Designing a minibinder against the bacterial nucleoid protein Hbs

Target sequence: MNKTELIDHIAQQADISKAAAGRALDAVIGGVKGTLKKGGSVTLVGFGTFAVGKRTARTGRNPRTGAAIKIKAAKVPKFRPGKALKDALN

Starting binder, the first template: SNEELYYELLFMYAMVEDYGDNKKARKLLSSMEKILDNFKENGEVSPKALKKFLDDMNELLEIMLEIMEEEEEEEEQ

Predicted structure:
Amino acid sequence: MNKTELIDHIAQQADISKAAAGRALDAVIGGVKGTLKKGGSVTLVGFGTFAVGKRTARTGRNPRTGAAIKIKAAKVPKFRPGKALKDALN
Amino acid sequence: SNEELYYELLFMYAMVEDYGDNKKARKLLSSMEKILDNFKENGEVSPKALKKFLDDMNELLEIMLEIMEEEEEEEEQ
């Protein structure tokens, strides 16, 4: 199981070559990954949303010393399913 | 349709499949692959299996972003 099966499907549905479908898929994947890396979101209507939330920075304590330490903010990526996927979850 | 749903899951898998060298990611990918294989074989996916697939996907997205951020830091050094 791999991208080849998806590429074949795209080529058939869009009536384009497998090579063109492969390039389109790679571009979409790269675009989503790049957007998430920058903290943005990508909404694919009818499918869902790739987004990035935040874990907020806060002050904690070093358990050995009791000294205050900073807990770093972090990006938390998440896929939020659209209607079709939500309906399948019921 | 179930066919459309299958290719939607396959797309999510395609986005993260390259991270199999990461030990934690490999376990998640294997779980997702099993769900996809069963879906293809049976023509359907249970709501429970779909929820697990989406949970695995979200965890893989975190691993993916950590790897990409680590690679960016190395380039800046």

All structures and binding outcomes here are computed predictions, not laboratory measurements.

Trial 1. Is the binder upgraded by alanine in place of Tyr7, asparagine in place of Leu10 and tryptophan in place of Leu50? Result: No, a large predicted downgrade. In the template, Tyr7 and Leu10 together cover target Glu5, Leu6 and His9, while Leu50 lies against target Ala88 and Leu89. The variant cannot be placed reliably, perhaps because it strips nonpolar surface from one patch and crowds the other. The template stays.

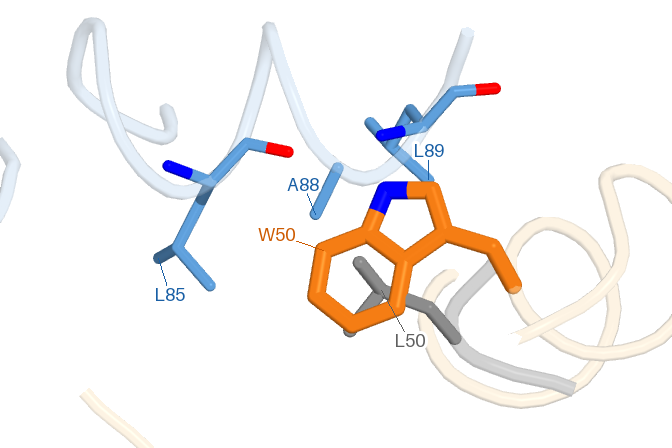
Tryptophan in place of Leu50, overlaid on the earlier pose near target Leu85, Ala88 and Leu89, with the old side chain gray, the new one orange and target residues blue. Only one of the repeated predictions is pictured each time, with dashes for its possible hydrogen bonds; the description keeps to bonds found in a majority of the models.

Trial 2. Would a variant with glutamine in place of Glu8 and valine in place of Ala14 outcompete the template? Result: Yes, it is predicted to. Gln8 keeps the contact with target Phe47 and adds a hydrogen bond to the backbone of target Gly46, something its amide can donate and a carboxylate cannot. Ala14 only grazed the target, whereas the larger Val14 meets target Asn2, Lys3 and Leu6. Either change could help, and both carry forward.

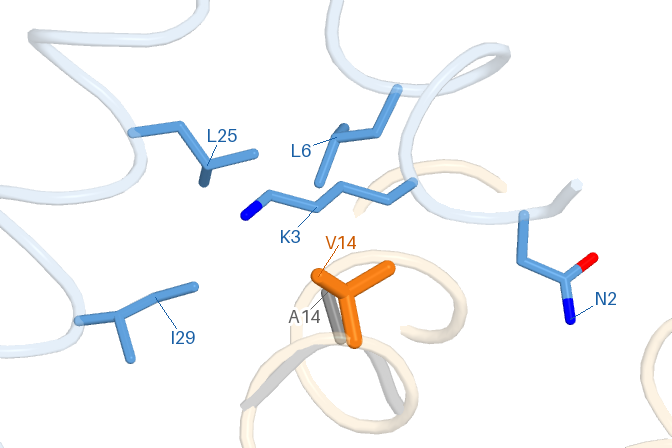
Valine in place of Ala14, with target Asn2, Lys3, Leu6, Leu25 and Ile29.

Trial 3. Does the binder lose affinity with arginine in place of Glu3 and isoleucine in place of Leu5? Result: No, it gains predicted affinity. Position 3 still only brushes target His9, and Ile5 rests on target Leu85 as leucine did. Binder Phe11 now reaches target Ile29, though binder Leu61 leaves target Phe79. These shifts do not clearly explain the gain. The variant becomes the template.

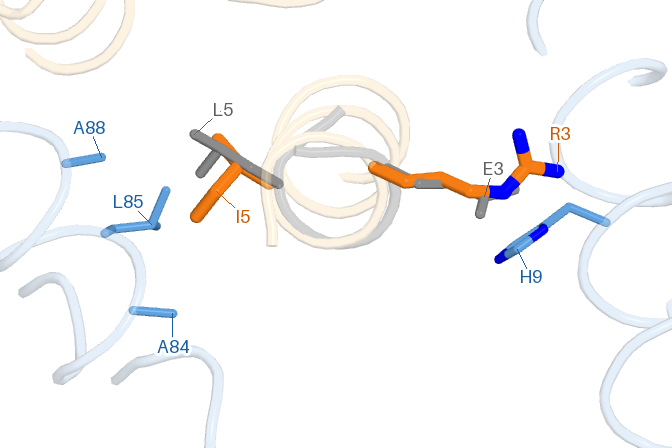
Isoleucine in place of Leu5 and arginine in place of Glu3, with target His9, Ala84, Leu85 and Ala88.

Trial 4. Gain, loss or neutral: tryptophan in place of Leu10 with lysine in place of Glu69? Result: A predicted loss. Trp10 reaches target Met1 and hydrogen bonds to the backbone of target Asn2, but binder Tyr6 loses target Glu5 and binder Phe11 loses target Leu6, suggesting that the large ring displaces its neighbours. Reversing the charge at position 69 also removes a salt bridge to target Lys75. Neither change is kept.

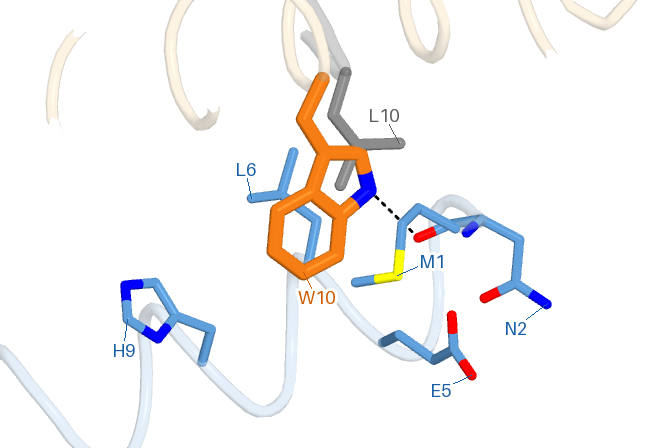
Tryptophan in place of Leu10, with target Met1, Asn2, Glu5, Leu6 and His9.

Trial 5. Would you expect methionine in place of both Leu50 and Leu54, with tryptophan in place of Met57, to destabilise the complex? Result: Yes, the complex is predicted to be less stable. Met50 keeps leucine's partners, Met54 loses target Pro81, and Trp57 presses on target Phe50 and Phe79. Meanwhile binder Phe11 loses target Ile29 and Phe50, and binder Met12 loses target Phe79. The tryptophan may be competing for a surface that is already well covered. The template stands.

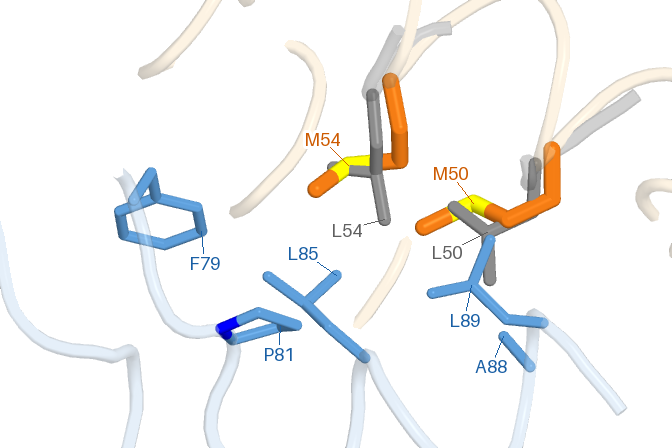
Methionine in place of Leu50 and Leu54, with target Phe79, Pro81, Leu85, Ala88 and Leu89.

Trial 6. Weaker or stronger: the binder with isoleucine in place of Leu9 and lysine in place of Glu33? Result: Stronger, by prediction. Ile9, like leucine, only skims target Leu85. Lys33 settles against target Asn2, which glutamate scarcely reached, and binder Ile5 picks up target Ala88. Closer packing at these edges may account for the gain. Both changes enter the template.

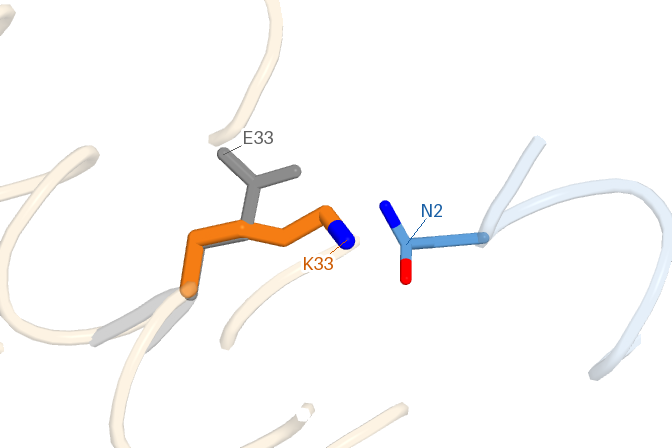
Lysine in place of Glu33, with target Asn2.

Trial 7. Is asparagine in place of Ile9, with glycine in place of Arg26, an upgrade? Result: No, a large predicted downgrade. Ile9 had only a glancing contact with target Leu85 and Arg26 had no steady partner, yet no dependable binding arrangement emerges. The damage may lie in the binder's own fold, since asparagine removes nonpolar surface from the first helix and glycine tends to loosen a helix. Both are dropped.

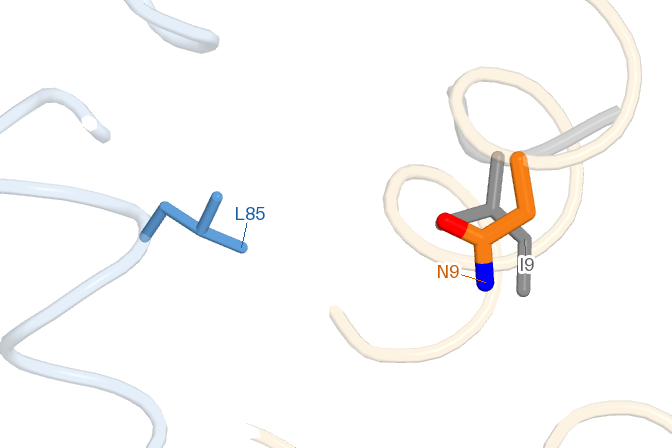
Asparagine in place of Ile9, with target Leu85.

Trial 8. Would a variant with lysine in place of Met12 and serine in place of Glu62 outcompete the template? Result: No, it is predicted to lose by a wide margin. Met12 lay against target Phe47 and Phe79, and Glu62 against target Pro77. The variant's position on the target is uncertain. Burying a charge among aromatic rings is a plausible cause, though the shorter serine may contribute. The template stays.

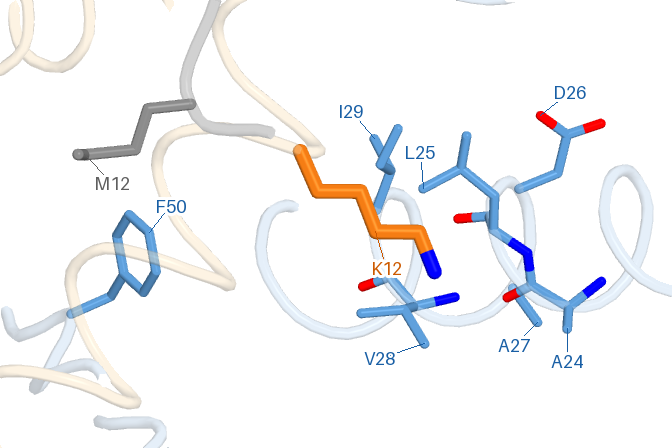
Lysine in place of Met12, overlaid on the earlier pose, with target residues including Leu25, Val28, Ile29 and Phe50.

Trial 9. Does the binder lose affinity with aspartate in place of Glu72 and asparagine in place of Glu76? Result: No, predicted affinity is about the same. Asp72 forms a salt bridge with target Lys37, which glutamate only grazed, and position 76 stays clear of the target. A bridge at the end of the interface is probably exposed to water and worth little. Neither change is adopted.

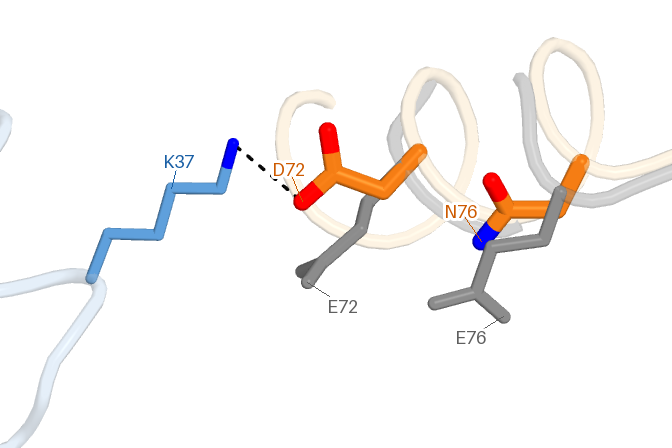
Aspartate in place of Glu72 and asparagine in place of Glu76, with target Lys37.

Trial 10. Gain, loss or neutral: arginine in place of Glu41 with isoleucine in place of Val45? Result: Neutral, as modelled. Neither position, one in the second helix and one in the following loop, holds a steady target contact before or after, which may be why even a charge reversal is tolerated. The template is unchanged.

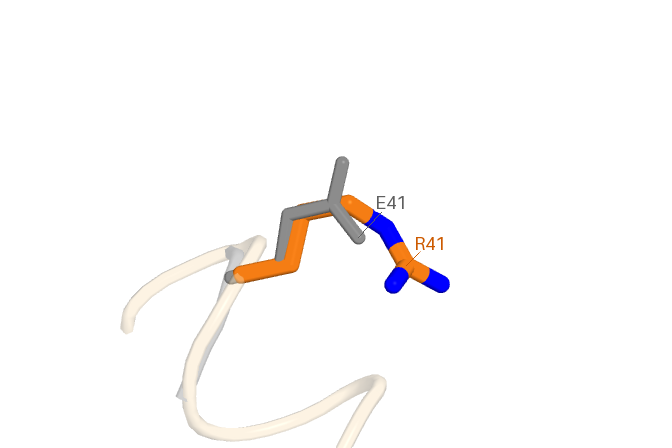
Arginine in place of Glu41, with no target residue close enough to draw.

Trial 11. Would you expect alanine in place of Ile5, phenylalanine in place of Tyr6 and valine in place of Ile9 to destabilise the complex? Result: Yes, the predicted destabilisation is large. Ile5 covered target Ala84, Leu85 and Ala88, while alanine hardly reaches Leu85. Phe6 lacks the hydroxyl suited to hydrogen bonding with target Glu5 and meets target Leu89 instead. Val9 brushes target Phe47 rather than Leu85. The new partners suggest that the first helix has shifted. None is kept.

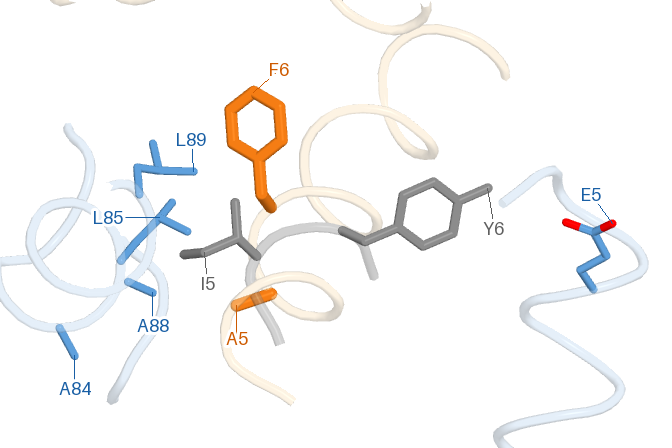
Alanine in place of Ile5 and phenylalanine in place of Tyr6, with target Glu5, Ala84, Leu85, Ala88 and Leu89.

Trial 12. Weaker or stronger: the binder with threonine in place of Glu4, proline in place of Lys23 and arginine in place of Lys48? Result: Predicted to be stronger. Glu4 lightly touched target Gly46 and Ala84, but none of the new side chains has a steady target partner. Binder Leu65 gains target Lys75, yet the contacts leave the improvement largely unexplained. All three changes carry forward.

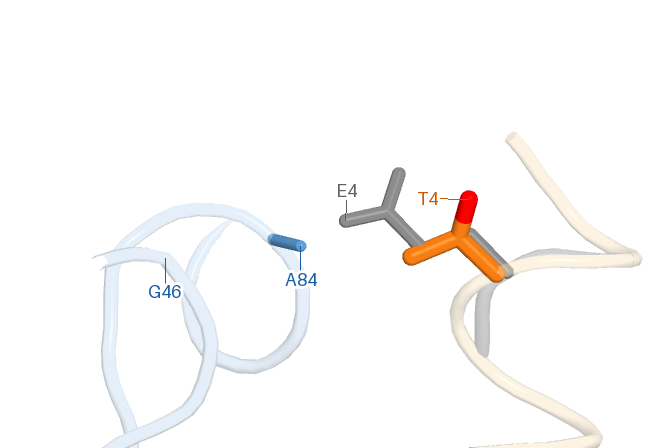
Threonine in place of Glu4, with target Gly46 and Ala84.

Trial 13. Is glutamate in place of Ile5, with phenylalanine in place of Met64, an upgrade? Result: No, a large predicted downgrade. Binder Glu5 still meets target Leu85 but loses Ala88, and its charge seems a poor match for that nonpolar patch. Phe64 adds target Lys37 to methionine's contact with target Lys33, while binder Phe11 loses target Ile29. Either change could be responsible, and the template stands.

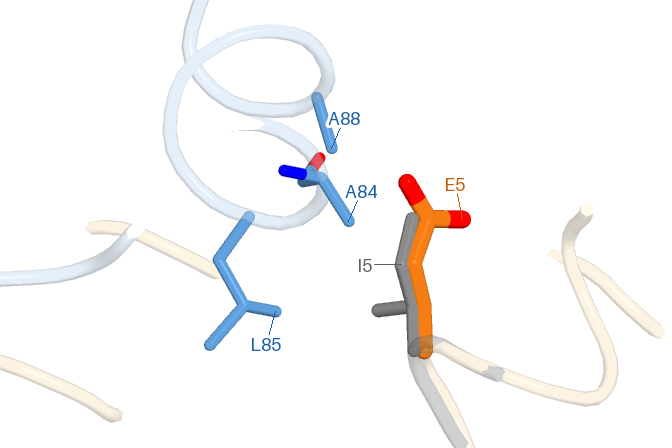
Glutamate in place of Ile5, with target Ala84, Leu85 and Ala88.

Trial 14. Would a variant with tyrosine in place of Leu10 and phenylalanine in place of Met12 outcompete the template? Result: No, it is predicted to fall far behind. Tyr10, like tryptophan earlier, reaches target Met1 and bonds to the backbone of target Asn2. Phe12 adds target Phe50 to methionine's partners. However, binder Val14 and Lys33 both lose target Asn2, so the rigid rings may disturb a fit that leucine and methionine allow. Both are dropped.

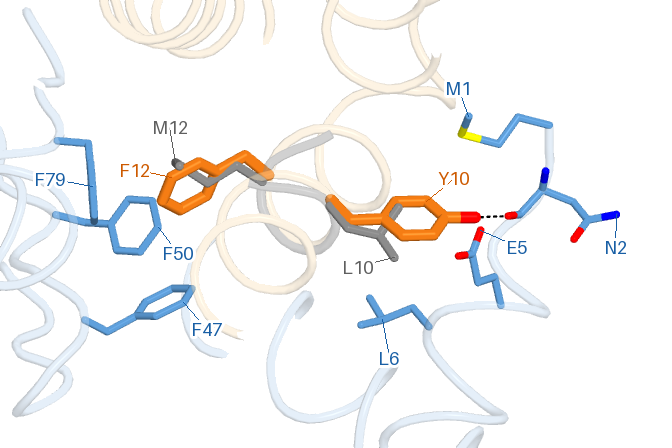
Tyrosine in place of Leu10 and phenylalanine in place of Met12, with target Met1, Asn2, Glu5, Leu6, Phe47, Phe50 and Phe79.

Trial 15. Does the binder lose affinity with proline in place of Glu17 and phenylalanine in place of Tyr19? Result: Yes, predicted affinity falls sharply. Both sit in the loop after the first helix. Position 17 trades faint contacts with target Asn2 and Lys3 for one with target Lys33, which position 19 no longer brushes. Binder Phe11 loses target Ile29 and binder Lys40 loses packing with target Glu5, hinting that an altered loop moves the adjoining helices. The template stays.

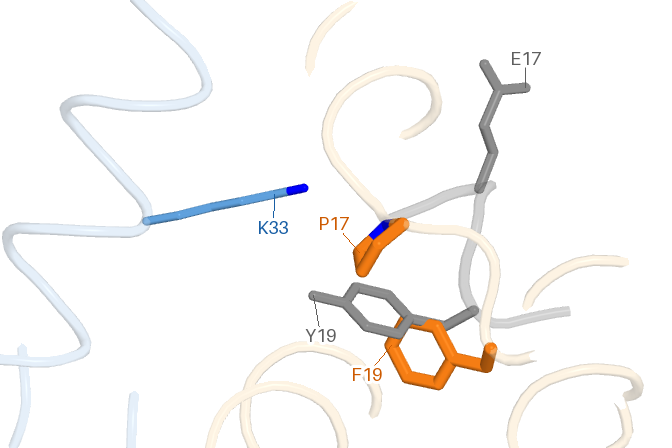
Proline in place of Glu17 and phenylalanine in place of Tyr19, with target Lys33 and the old binder overlaid on the new pose.

Trial 16. Gain, loss or neutral: valine in place of Phe11 with phenylalanine in place of Lys51? Result: A predicted loss. Phe11 fills a hydrophobic site formed by target Leu6, Leu25, Val28, Ile29, Phe47 and Phe50, whereas valine reaches only Leu6. Phe51 sits more firmly on target Leu89 than lysine did, but apparently cannot make up for the vacated space. Neither change is kept.

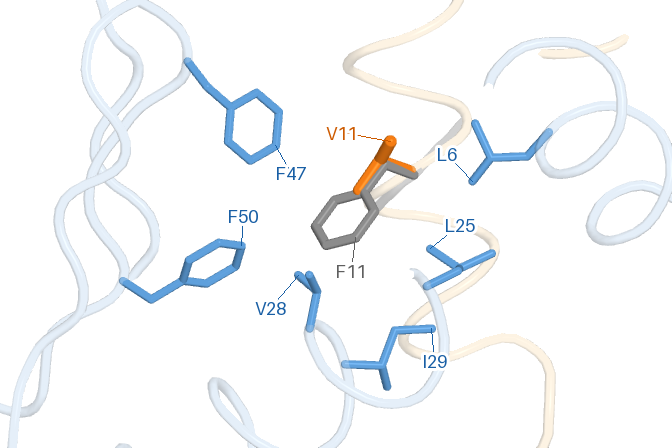
Valine in place of Phe11, with target Leu6, Leu25, Val28, Ile29, Phe47 and Phe50.

Which design comes out best? The template from trial 12, which combines the changes of trials 2, 3, 6 and 12. It is predicted to bind far better than the start, with a confidently modelled interface.

Final sequence: SNRTIYYQILFMYVMVEDYGDNPKARKLLSSMKKILDNFKENGEVSPRALKKFLDDMNELLEIMLEIMEEEEEEEEQ

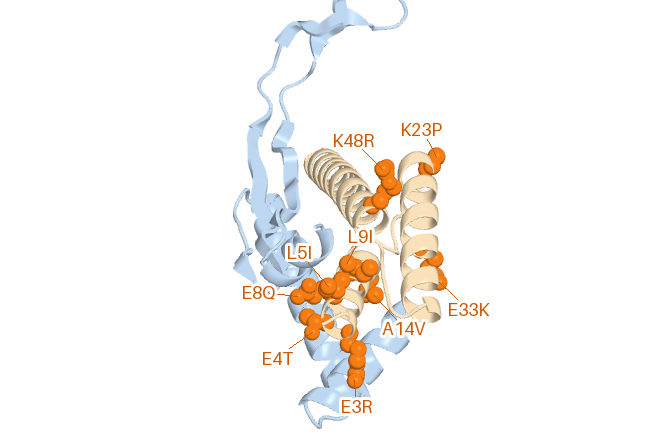
The final complex, with the target pale blue, the binder pale orange and side chains that differ from the start as orange spheres.

What does Hbs want from a binder? The predictions favor broad hydrophobic coverage by the binder's first and third helices, though changes were always tested in groups and single-position preferences are inferences. The first helix supplies a large ring at position 11 for the hydrophobic site, flexible methionines at 12 and 15 against the target's phenylalanines, and aliphatic side chains at 5, 10 and 14 for target Leu85 and Leu6. In the third helix, leucines at 50, 54, 61 and 65 cover the stretch from target Lys75 to Leu89. Polar groups suit the margins: binder Tyr6 and Lys40 pair with target Glu5, binder Gln8 and Asn58 with the backbone of target Gly46 and Phe79, and binder Glu62 with target Arg55.

The predictions argue against charge at binder positions 5 and 12, smaller side chains at 5, 9 and 11, and bulky rings at 10, 12, 50 and 57. They also favor leaving Arg26 and the loop at 17 to 19 alone, since residues with little target contact may still support the shape that fits it.